The target was a poly A polymerase head domain-containing protein from the bacterial candidate phyla. The site examined here combined helical, strand and loop residues, many of them charged or aromatic.

Target sequence: MTIFEKVKKLDLPPGEYVVIGAGILEALGIRNTHDVDIIVAQKLFEKLRESKIYKEEIRWNKIFLIGNQIEIGIKLDWENYSTTIKEAINTATIIDGVPFLNLEETIKFKKAMGREKDFKDIELIEKYLKDSKK

The binder was a nanobody (VHH) with this starting sequence: QWQLVESGGGLVQAGGSLRLSCTASGFTVSDANMGWYRQTAGNEREWVALIFSSGRTYYADSVKGRFTISRDNAKNTVYLQMNSLKPEDTAVYYCTANDEDPRTRPPPFYWGQGTPVTVSS

Backbone model:
Amino acid sequence: MTIFEKVKKLDLPPGEYVVIGAGILEALGIRNTHDVDIIVAQKLFEKLRESKIYKEEIRWNKIFLIGNQIEIGIKLDWENYSTTIKEAINTATIIDGVPFLNLEETIKFKKAMGREKDFKDIELIEKYLKDSKK
Amino acid sequence: QWQLVESGGGLVQAGGSLRLSCTASGFTVSDANMGWYRQTAGNEREWVALIFSSGRTYYADSVKGRFTISRDNAKNTVYLQMNSLKPEDTAVYYCTANDEDPRTRPPPFYWGQGTPVTVSS
């Protein structure tokens, strides 16, 4: 199942969500991912919690909704990076009808996460950008 | 408790070299992701060089080819060798550490107190 199929199967309302993390790397063919990370608007998050479809987990003092290969949160806030869902959606890159956090913001978020895998992804993104020059 | 103590900062002329040291206590440097950040007045801290527990290194574009990060596991110490220094390298340099938990634990950066470096023209 492609990342686009995984996201579309959730039937999320337009303008209320954005795919983050490594999702845009798969969408652009840079590498595959296992899990899809999504940030949703506050009202949508509460509806999804009430549906009881997802398992709730507390990570970093925040609630995440966990499905099969799906992780849903309400904020993209880390110690050294933050944005709003409204701004993330307004500047999202749309690929096959799915909104993704754009590459520039994705790089910033991965630098703030600071894991070795995040820096490997930054390297891949930078190579992709050089090669595409579009 | 994790602690980081930087040393080796000071005043140096442009074109010169300086070696910063960061000695860790409470953990083993080879088990952690270690790094150097720097900060100029009125600006955010920026990463300079990283060495991951794997031994893989990354450098900011502004320092590639001039700076080298390394570690000495016997001394539990990380170094930043800074060559061909420029006035724009003037900053307070901070040693950092985190553990890399693959189960998505956020990286709380542990920071040293900082060691100032001044590069005069």

Residues are numbered sequentially along each chain, without an antibody numbering scheme. All structures were modelled, and each reported effect rests on a computed assessment of the interface rather than a measurement. The starting nanobody, which could not be placed reliably on the target, served as the first working design.

The first design carried S54R in CDR2, where the serine had no assignable contacts. The substitution was predicted to be damaging. The binding mode remained uncertain, so there was no structural explanation.

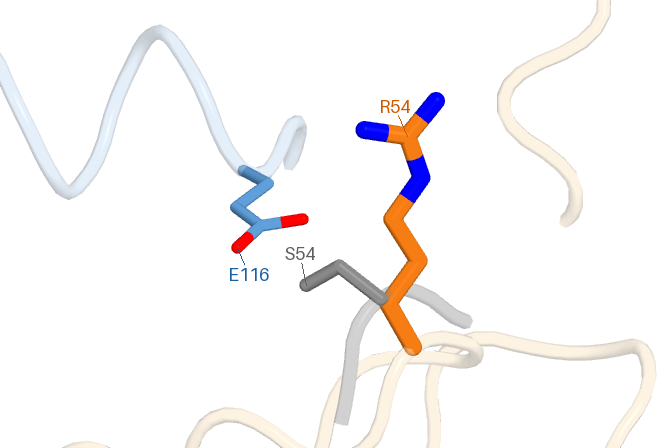
S54R near target E116, with the old side chain in gray, the new one in orange and the target in blue. Each close-up shows one of several predicted models, with close polar atoms joined by dashes; the text follows the consensus of the predictions, so the two can differ.

P107H replaced a CDR3 proline whose partners were likewise unknown. It was predicted to be tolerated, with no clear gain or loss. The nanobody still lacked a dependable placement, and the starting sequence was kept.

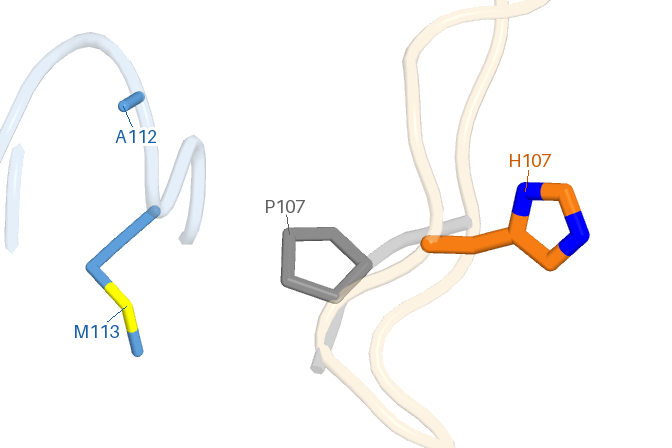
P107H with target A112 and M113.

F52R+R56D+R105V+P108R redistributed charge across CDR2 and CDR3, again at positions without known contacts. Predicted binding was weaker. No trustworthy complex emerged to show which substitution was responsible, and the set was dropped.

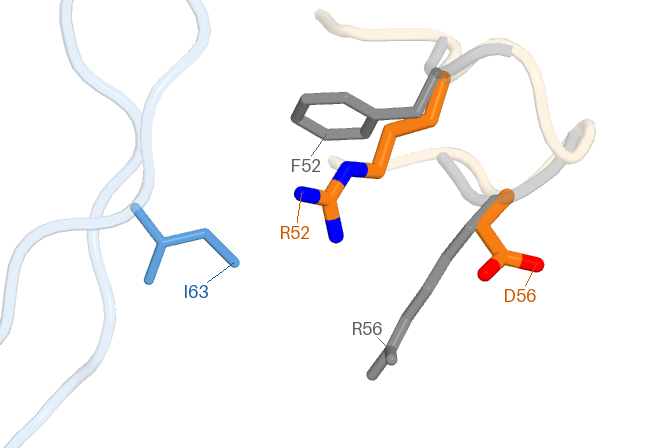
F52R+R56D near target I63, with the old binder superimposed on the new pose.

F52W+P107H enlarged a CDR2 aromatic ring and revisited the CDR3 histidine, with neither original residue having defined partners. The pair was computed to be favorable and became the working design. Binder W52 hydrogen-bonded to the backbone of target G114 and lay against R115, E116 and F119, while binder H107 only grazed target E79. Since P107H alone had been neutral, the tryptophan probably helped settle the pose through its broad ring and NH donor, though it may have needed the histidine alongside it.

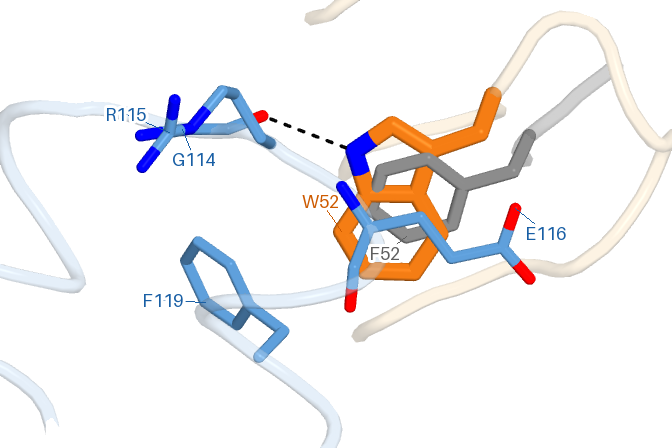
F52W with target G114, R115, E116 and F119.

N98T altered a CDR3 asparagine in light contact with target M113 and G114. It was predicted to destabilize the complex greatly and was discarded. The nanobody no longer had a reliable orientation. A β-branched side chain may have fitted poorly there, but the asparagine's sparse contacts did not explain so large an effect.

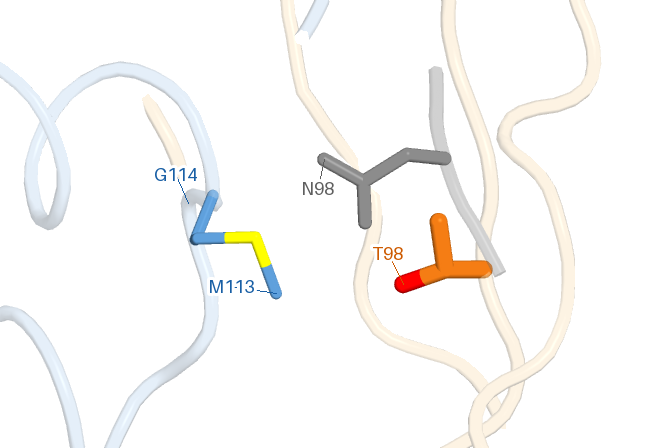
N98T beside target M113 and G114.

R56Q neutralized a CDR2 arginine that rested on target E116 and formed a salt bridge with E123, while lying near the like-charged K120. Predicted binding was much weaker, so the arginine stayed. The glutamine variant could not be placed with confidence, suggesting that in this setting the salt bridge and packing outweighed the nearby repulsion.

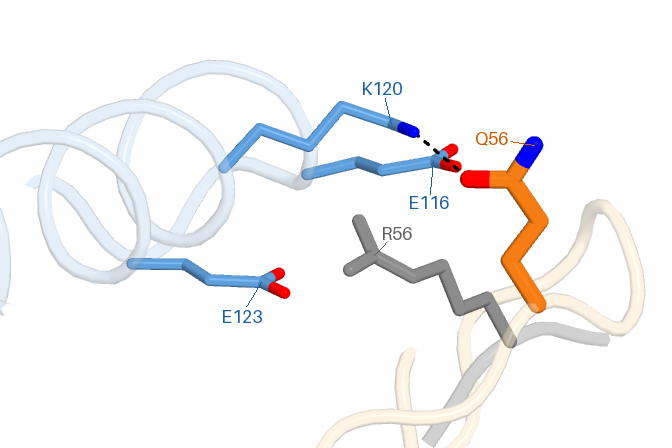
R56Q with target E116, K120 and E123.

R105L put a hydrophobic side chain in place of a CDR3 arginine that brushed target W60. It was computed to be strongly unfavorable and was not kept. The binding mode became uncertain. The position may have needed a flexible, charged residue, although the contacts alone did not show why.

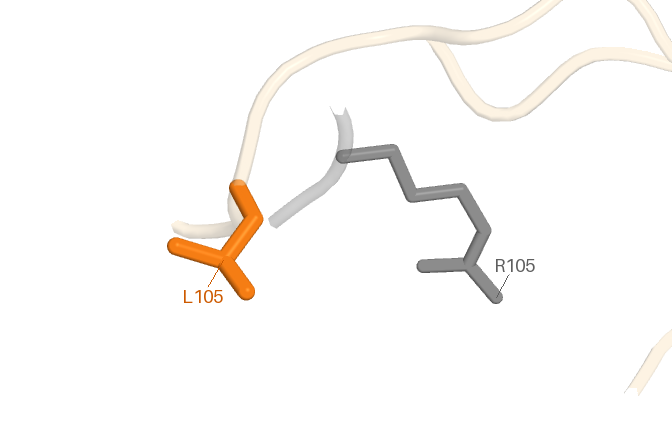
R105L, with the variant overlaid on the earlier design's pose.

R105K exchanged the same arginine, at the edge of target W60, for another positive residue. This was predicted to be advantageous and was carried forward. The backbone of binder K105 hydrogen-bonded to target W60. Elsewhere, binder E100 gained packing against target E116 and hydrogen bonds to the backbone of E116 and K117. Because none of these involved the lysine side chain, the benefit probably came from a better seating of CDR3.

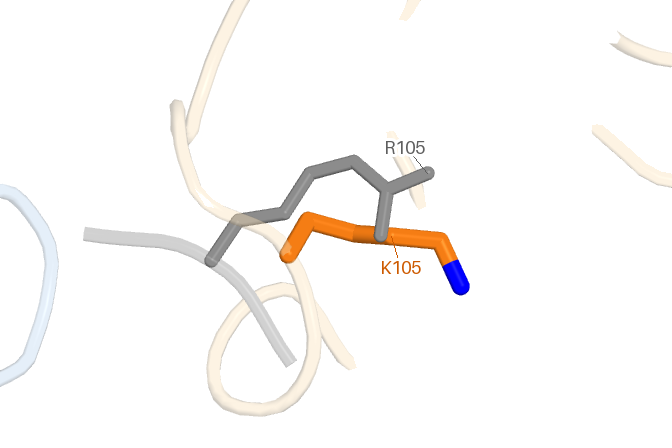
R105K, with the old binder superimposed on the new pose.

R56N introduced a short amide where the arginine still lay against target E116 and paired with E123. It was predicted to be highly damaging, and the working design was unchanged. As with glutamine, no dependable pose remained, consistent with this version of CDR2 relying on the arginine's contacts.

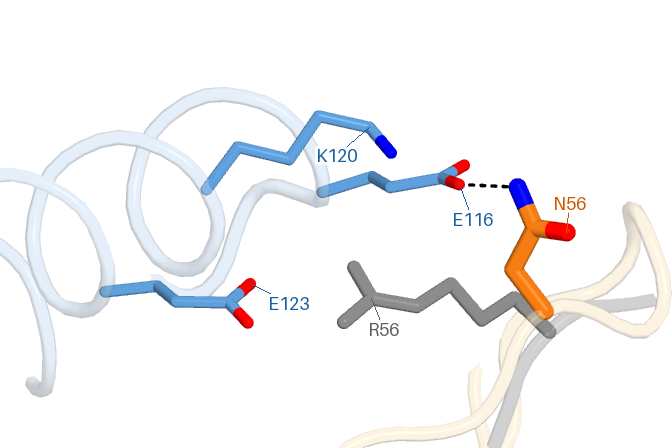
R56N with target E116, K120 and E123.

W52Y+R56K+N98Q+P108V changed both CDR2 and CDR3. Binder W52 had engaged target G114, R115, E116 and F119, and binder R56 had reached target E116 and E123. In CDR3, N98 had skimmed target M113 through R115, and P108 had nestled against target W60 and W78. Predicted binding was far weaker, and the design was set aside. Its contacts could not be assigned, and the loss could not be traced to any one substitution, conservative though several looked.

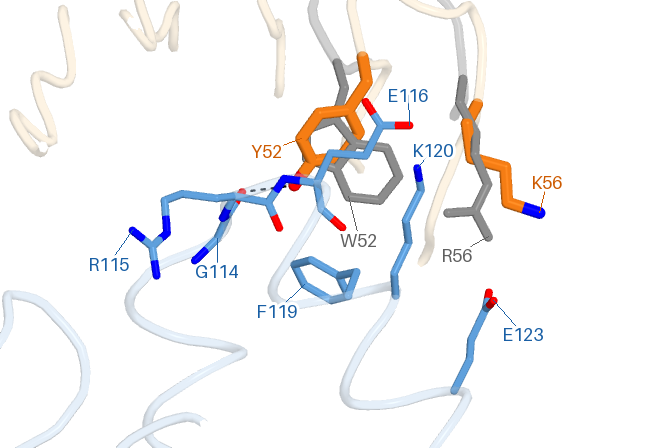
W52Y+R56K with target G114, R115, E116, F119, K120 and E123.

N98L replaced the asparagine bordering target M113, G114 and R115 with a nonpolar residue of similar size. It was predicted to destabilize the complex severely and was rejected. The placement was again unreliable. Taken with the threonine result, this suggested that both the shape and the polarity of asparagine mattered.

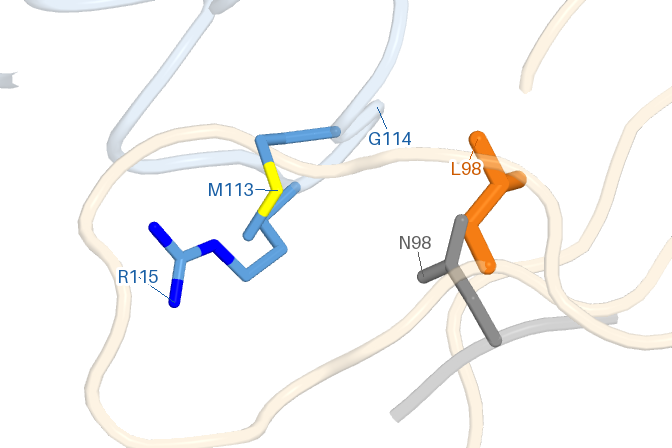
N98L overlaid on the earlier design's pose, with target M113, G114 and R115.

N33S shortened a CDR1 residue that made glancing contact with target G114, R115 and E116. It was computed to be very unfavorable, so the asparagine was retained. Binder S33 did form a hydrogen bond to the backbone of target G114, but binder E100 lost its packing on target R115 and E116 and its bond to the E116 backbone. The local gain appeared to come at a greater cost to CDR3.

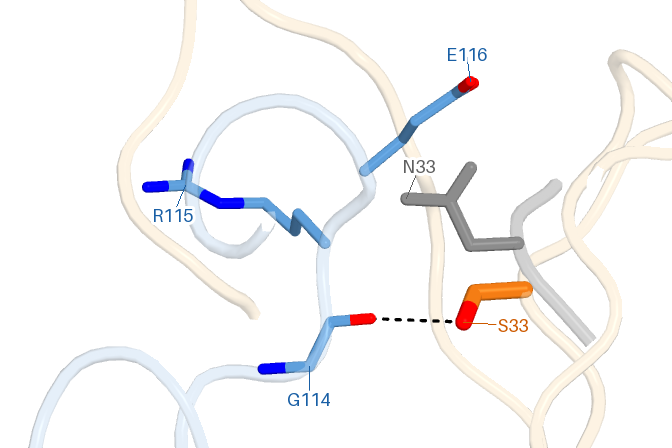
N33S with target G114, R115 and E116.

W52F+R56N+Y58W+P102N combined three CDR2 substitutions with one in CDR3. Binder W52 had bonded to the target G114 backbone and covered R115, E116 and F119, while binder R56 had contacted target E116 and E123. Binder Y58 had leaned on target F119, and binder P102 had touched target W60 and R115, with a hydrogen bond from its backbone to W60. The combination was predicted to stabilize the complex and became the working design.

Binder F52 kept the packing without the hydrogen bond, and W58 stayed on target F119. Binder N56 traded the salt bridge for a hydrogen bond to target E116, and binder N102 added a side-chain bond to target W60. Binder R103 gained a backbone-to-backbone bond with target W60, although it lost a salt bridge to E71 and approached the like-charged K117. Binder P108 lost its packing on target W60. Since R56N alone had been highly damaging in the prediction, its companions presumably compensated for it or changed its surroundings, but none could be credited individually.

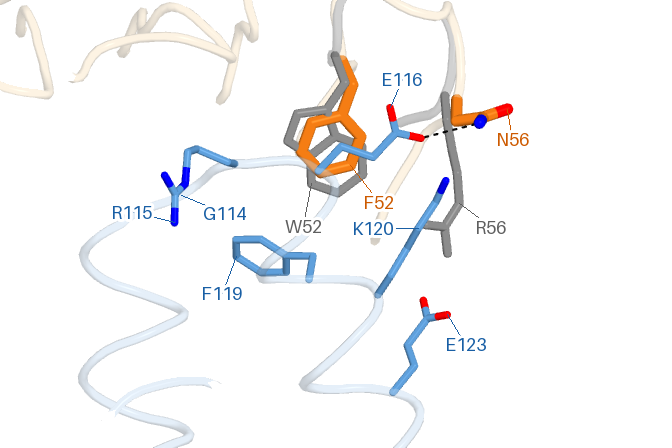
W52F+R56N with target G114, R115, E116, F119, K120 and E123.

F109I removed a CDR3 ring that lay across target A112, M113 and G114. Predicted binding was stronger, and the substitution was adopted. Binder I109 packed only on target M113, but binder N102 gained a hydrogen bond to the M113 backbone and contact with target R115, and binder P106 settled against target N61. The smaller hydrophobic residue may have let the rest of the loop fit more closely.

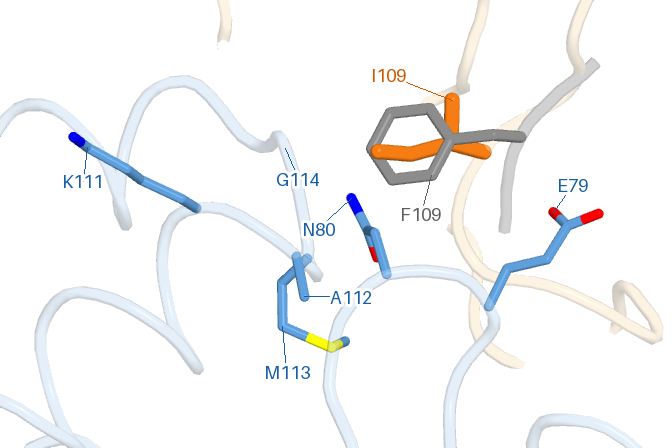
F109I with target E79, N80, K111, A112, M113 and G114.

N98D+H107Y changed an asparagine that by then hydrogen-bonded to the backbone of target G114, and a histidine in marginal contact with target W60. The pair was predicted to be severely damaging and was dropped. No reliable complex was obtained. A carboxylate may have been a poor stand-in for an amide so near the target backbone, but the tyrosine could also have contributed.

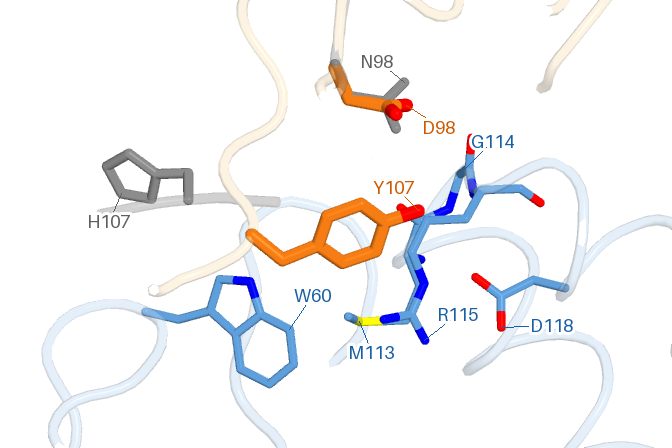
N98D+H107Y overlaid on the earlier design's pose, with target W60, M113, G114, R115 and D118.

N98Y+D99I+E100D+I109V was confined to CDR3. Binder N98 had bonded to the target G114 backbone, D99 had just reached target R115, and I109 had rested on target M113. Binder E100 had run along target R115 and E116 and bonded to the backbone of E116 and K117. The design was computed to be strongly unfavorable and was not adopted. Its pose was uncertain, with crowding by tyrosine and the shorter reach of aspartate among several possible causes.

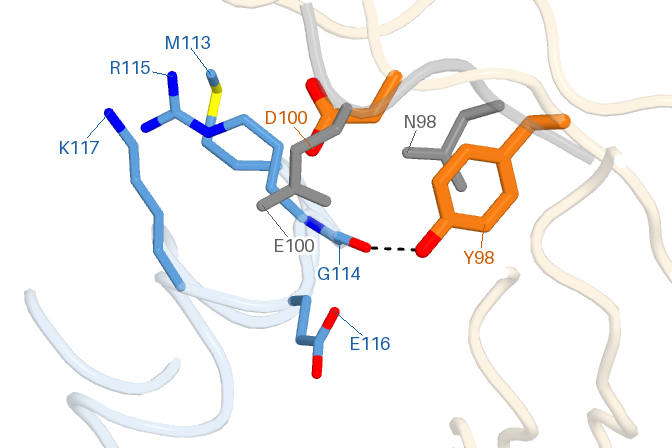
N98Y+E100D with target M113, G114, R115, E116 and K117.

I109W placed a large aromatic residue where isoleucine had contacted target M113. Predicted binding was much weaker, so the isoleucine remained. Binder W109 lay on target G114 instead, and binder N98 lost its bond to that residue's backbone. Binder E100 lost its packing on target E116 and its bond to the K117 backbone, although binder N56 gained packing on target E116. As the comparison with phenylalanine had suggested, bulk here seemed to displace the rest of CDR3.

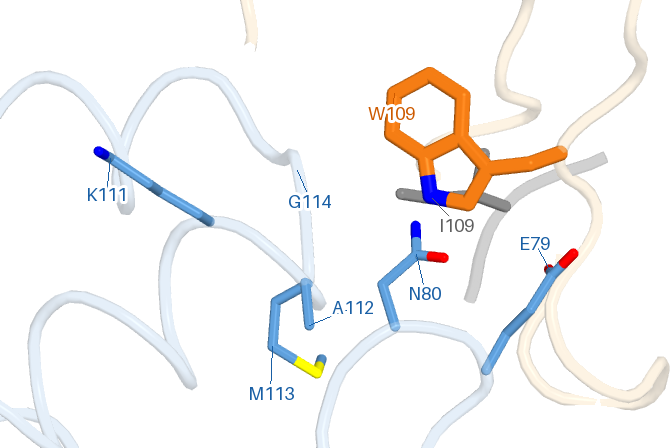
I109W with target E79, N80, K111, A112, M113 and G114.

The best design overall was the one produced by F109I, which differed from the start by R56N+Y58W+P102N+R105K+P107H+F109I. Its predicted binding was far stronger than that of the starting nanobody, and its interface was modelled with confidence.

Final sequence: QWQLVESGGGLVQAGGSLRLSCTASGFTVSDANMGWYRQTAGNEREWVALIFSSGNTWYADSVKGRFTISRDNAKNTVYLQMNSLKPEDTAVYYCTANDEDNRTKPHPIYWGQGTPVTVSS

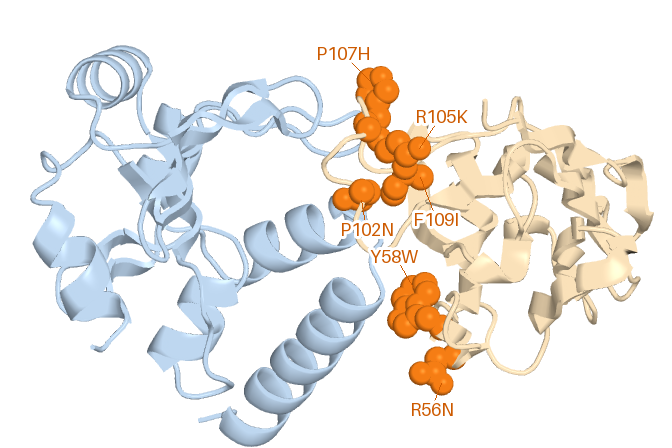
The whole final complex, with the target in pale blue, the binder in pale orange and the side chains that differ from the start as orange spheres.

The predictions favored a binder that met the target backbone from M113 to K117 with well-placed polar side chains, supplied here by N98, E100 and N102. Target F119 was best served by an aromatic and hydrophobic cluster of binder W47, L50, F52 and W58, with the small polar S54 and N56 bonding to target E116. Target W60 took hydrogen bonds from binder N102 and the backbone of R103 and K105, with lysine the preferred residue of those tried at 105. Compact nonpolar residues completed the CDR3 surface in the final model: P106 on target N61, P108 on target W60, W78 and M113, and I109 on target M113. The framework also took part, with binder Y37 bonding to target N80 and binder W111 to target E79.

The predictions disfavored aromatic bulk at binder position 109, leucine at 105, serine at 33 and every design that replaced N98. Giving up the salt bridge from binder R56 to target E123 was favorable only alongside other substitutions. Lightly contacting residues were therefore not safe to treat as free positions, and a new local contact was a poor trade when it loosened binder E100 from the target backbone.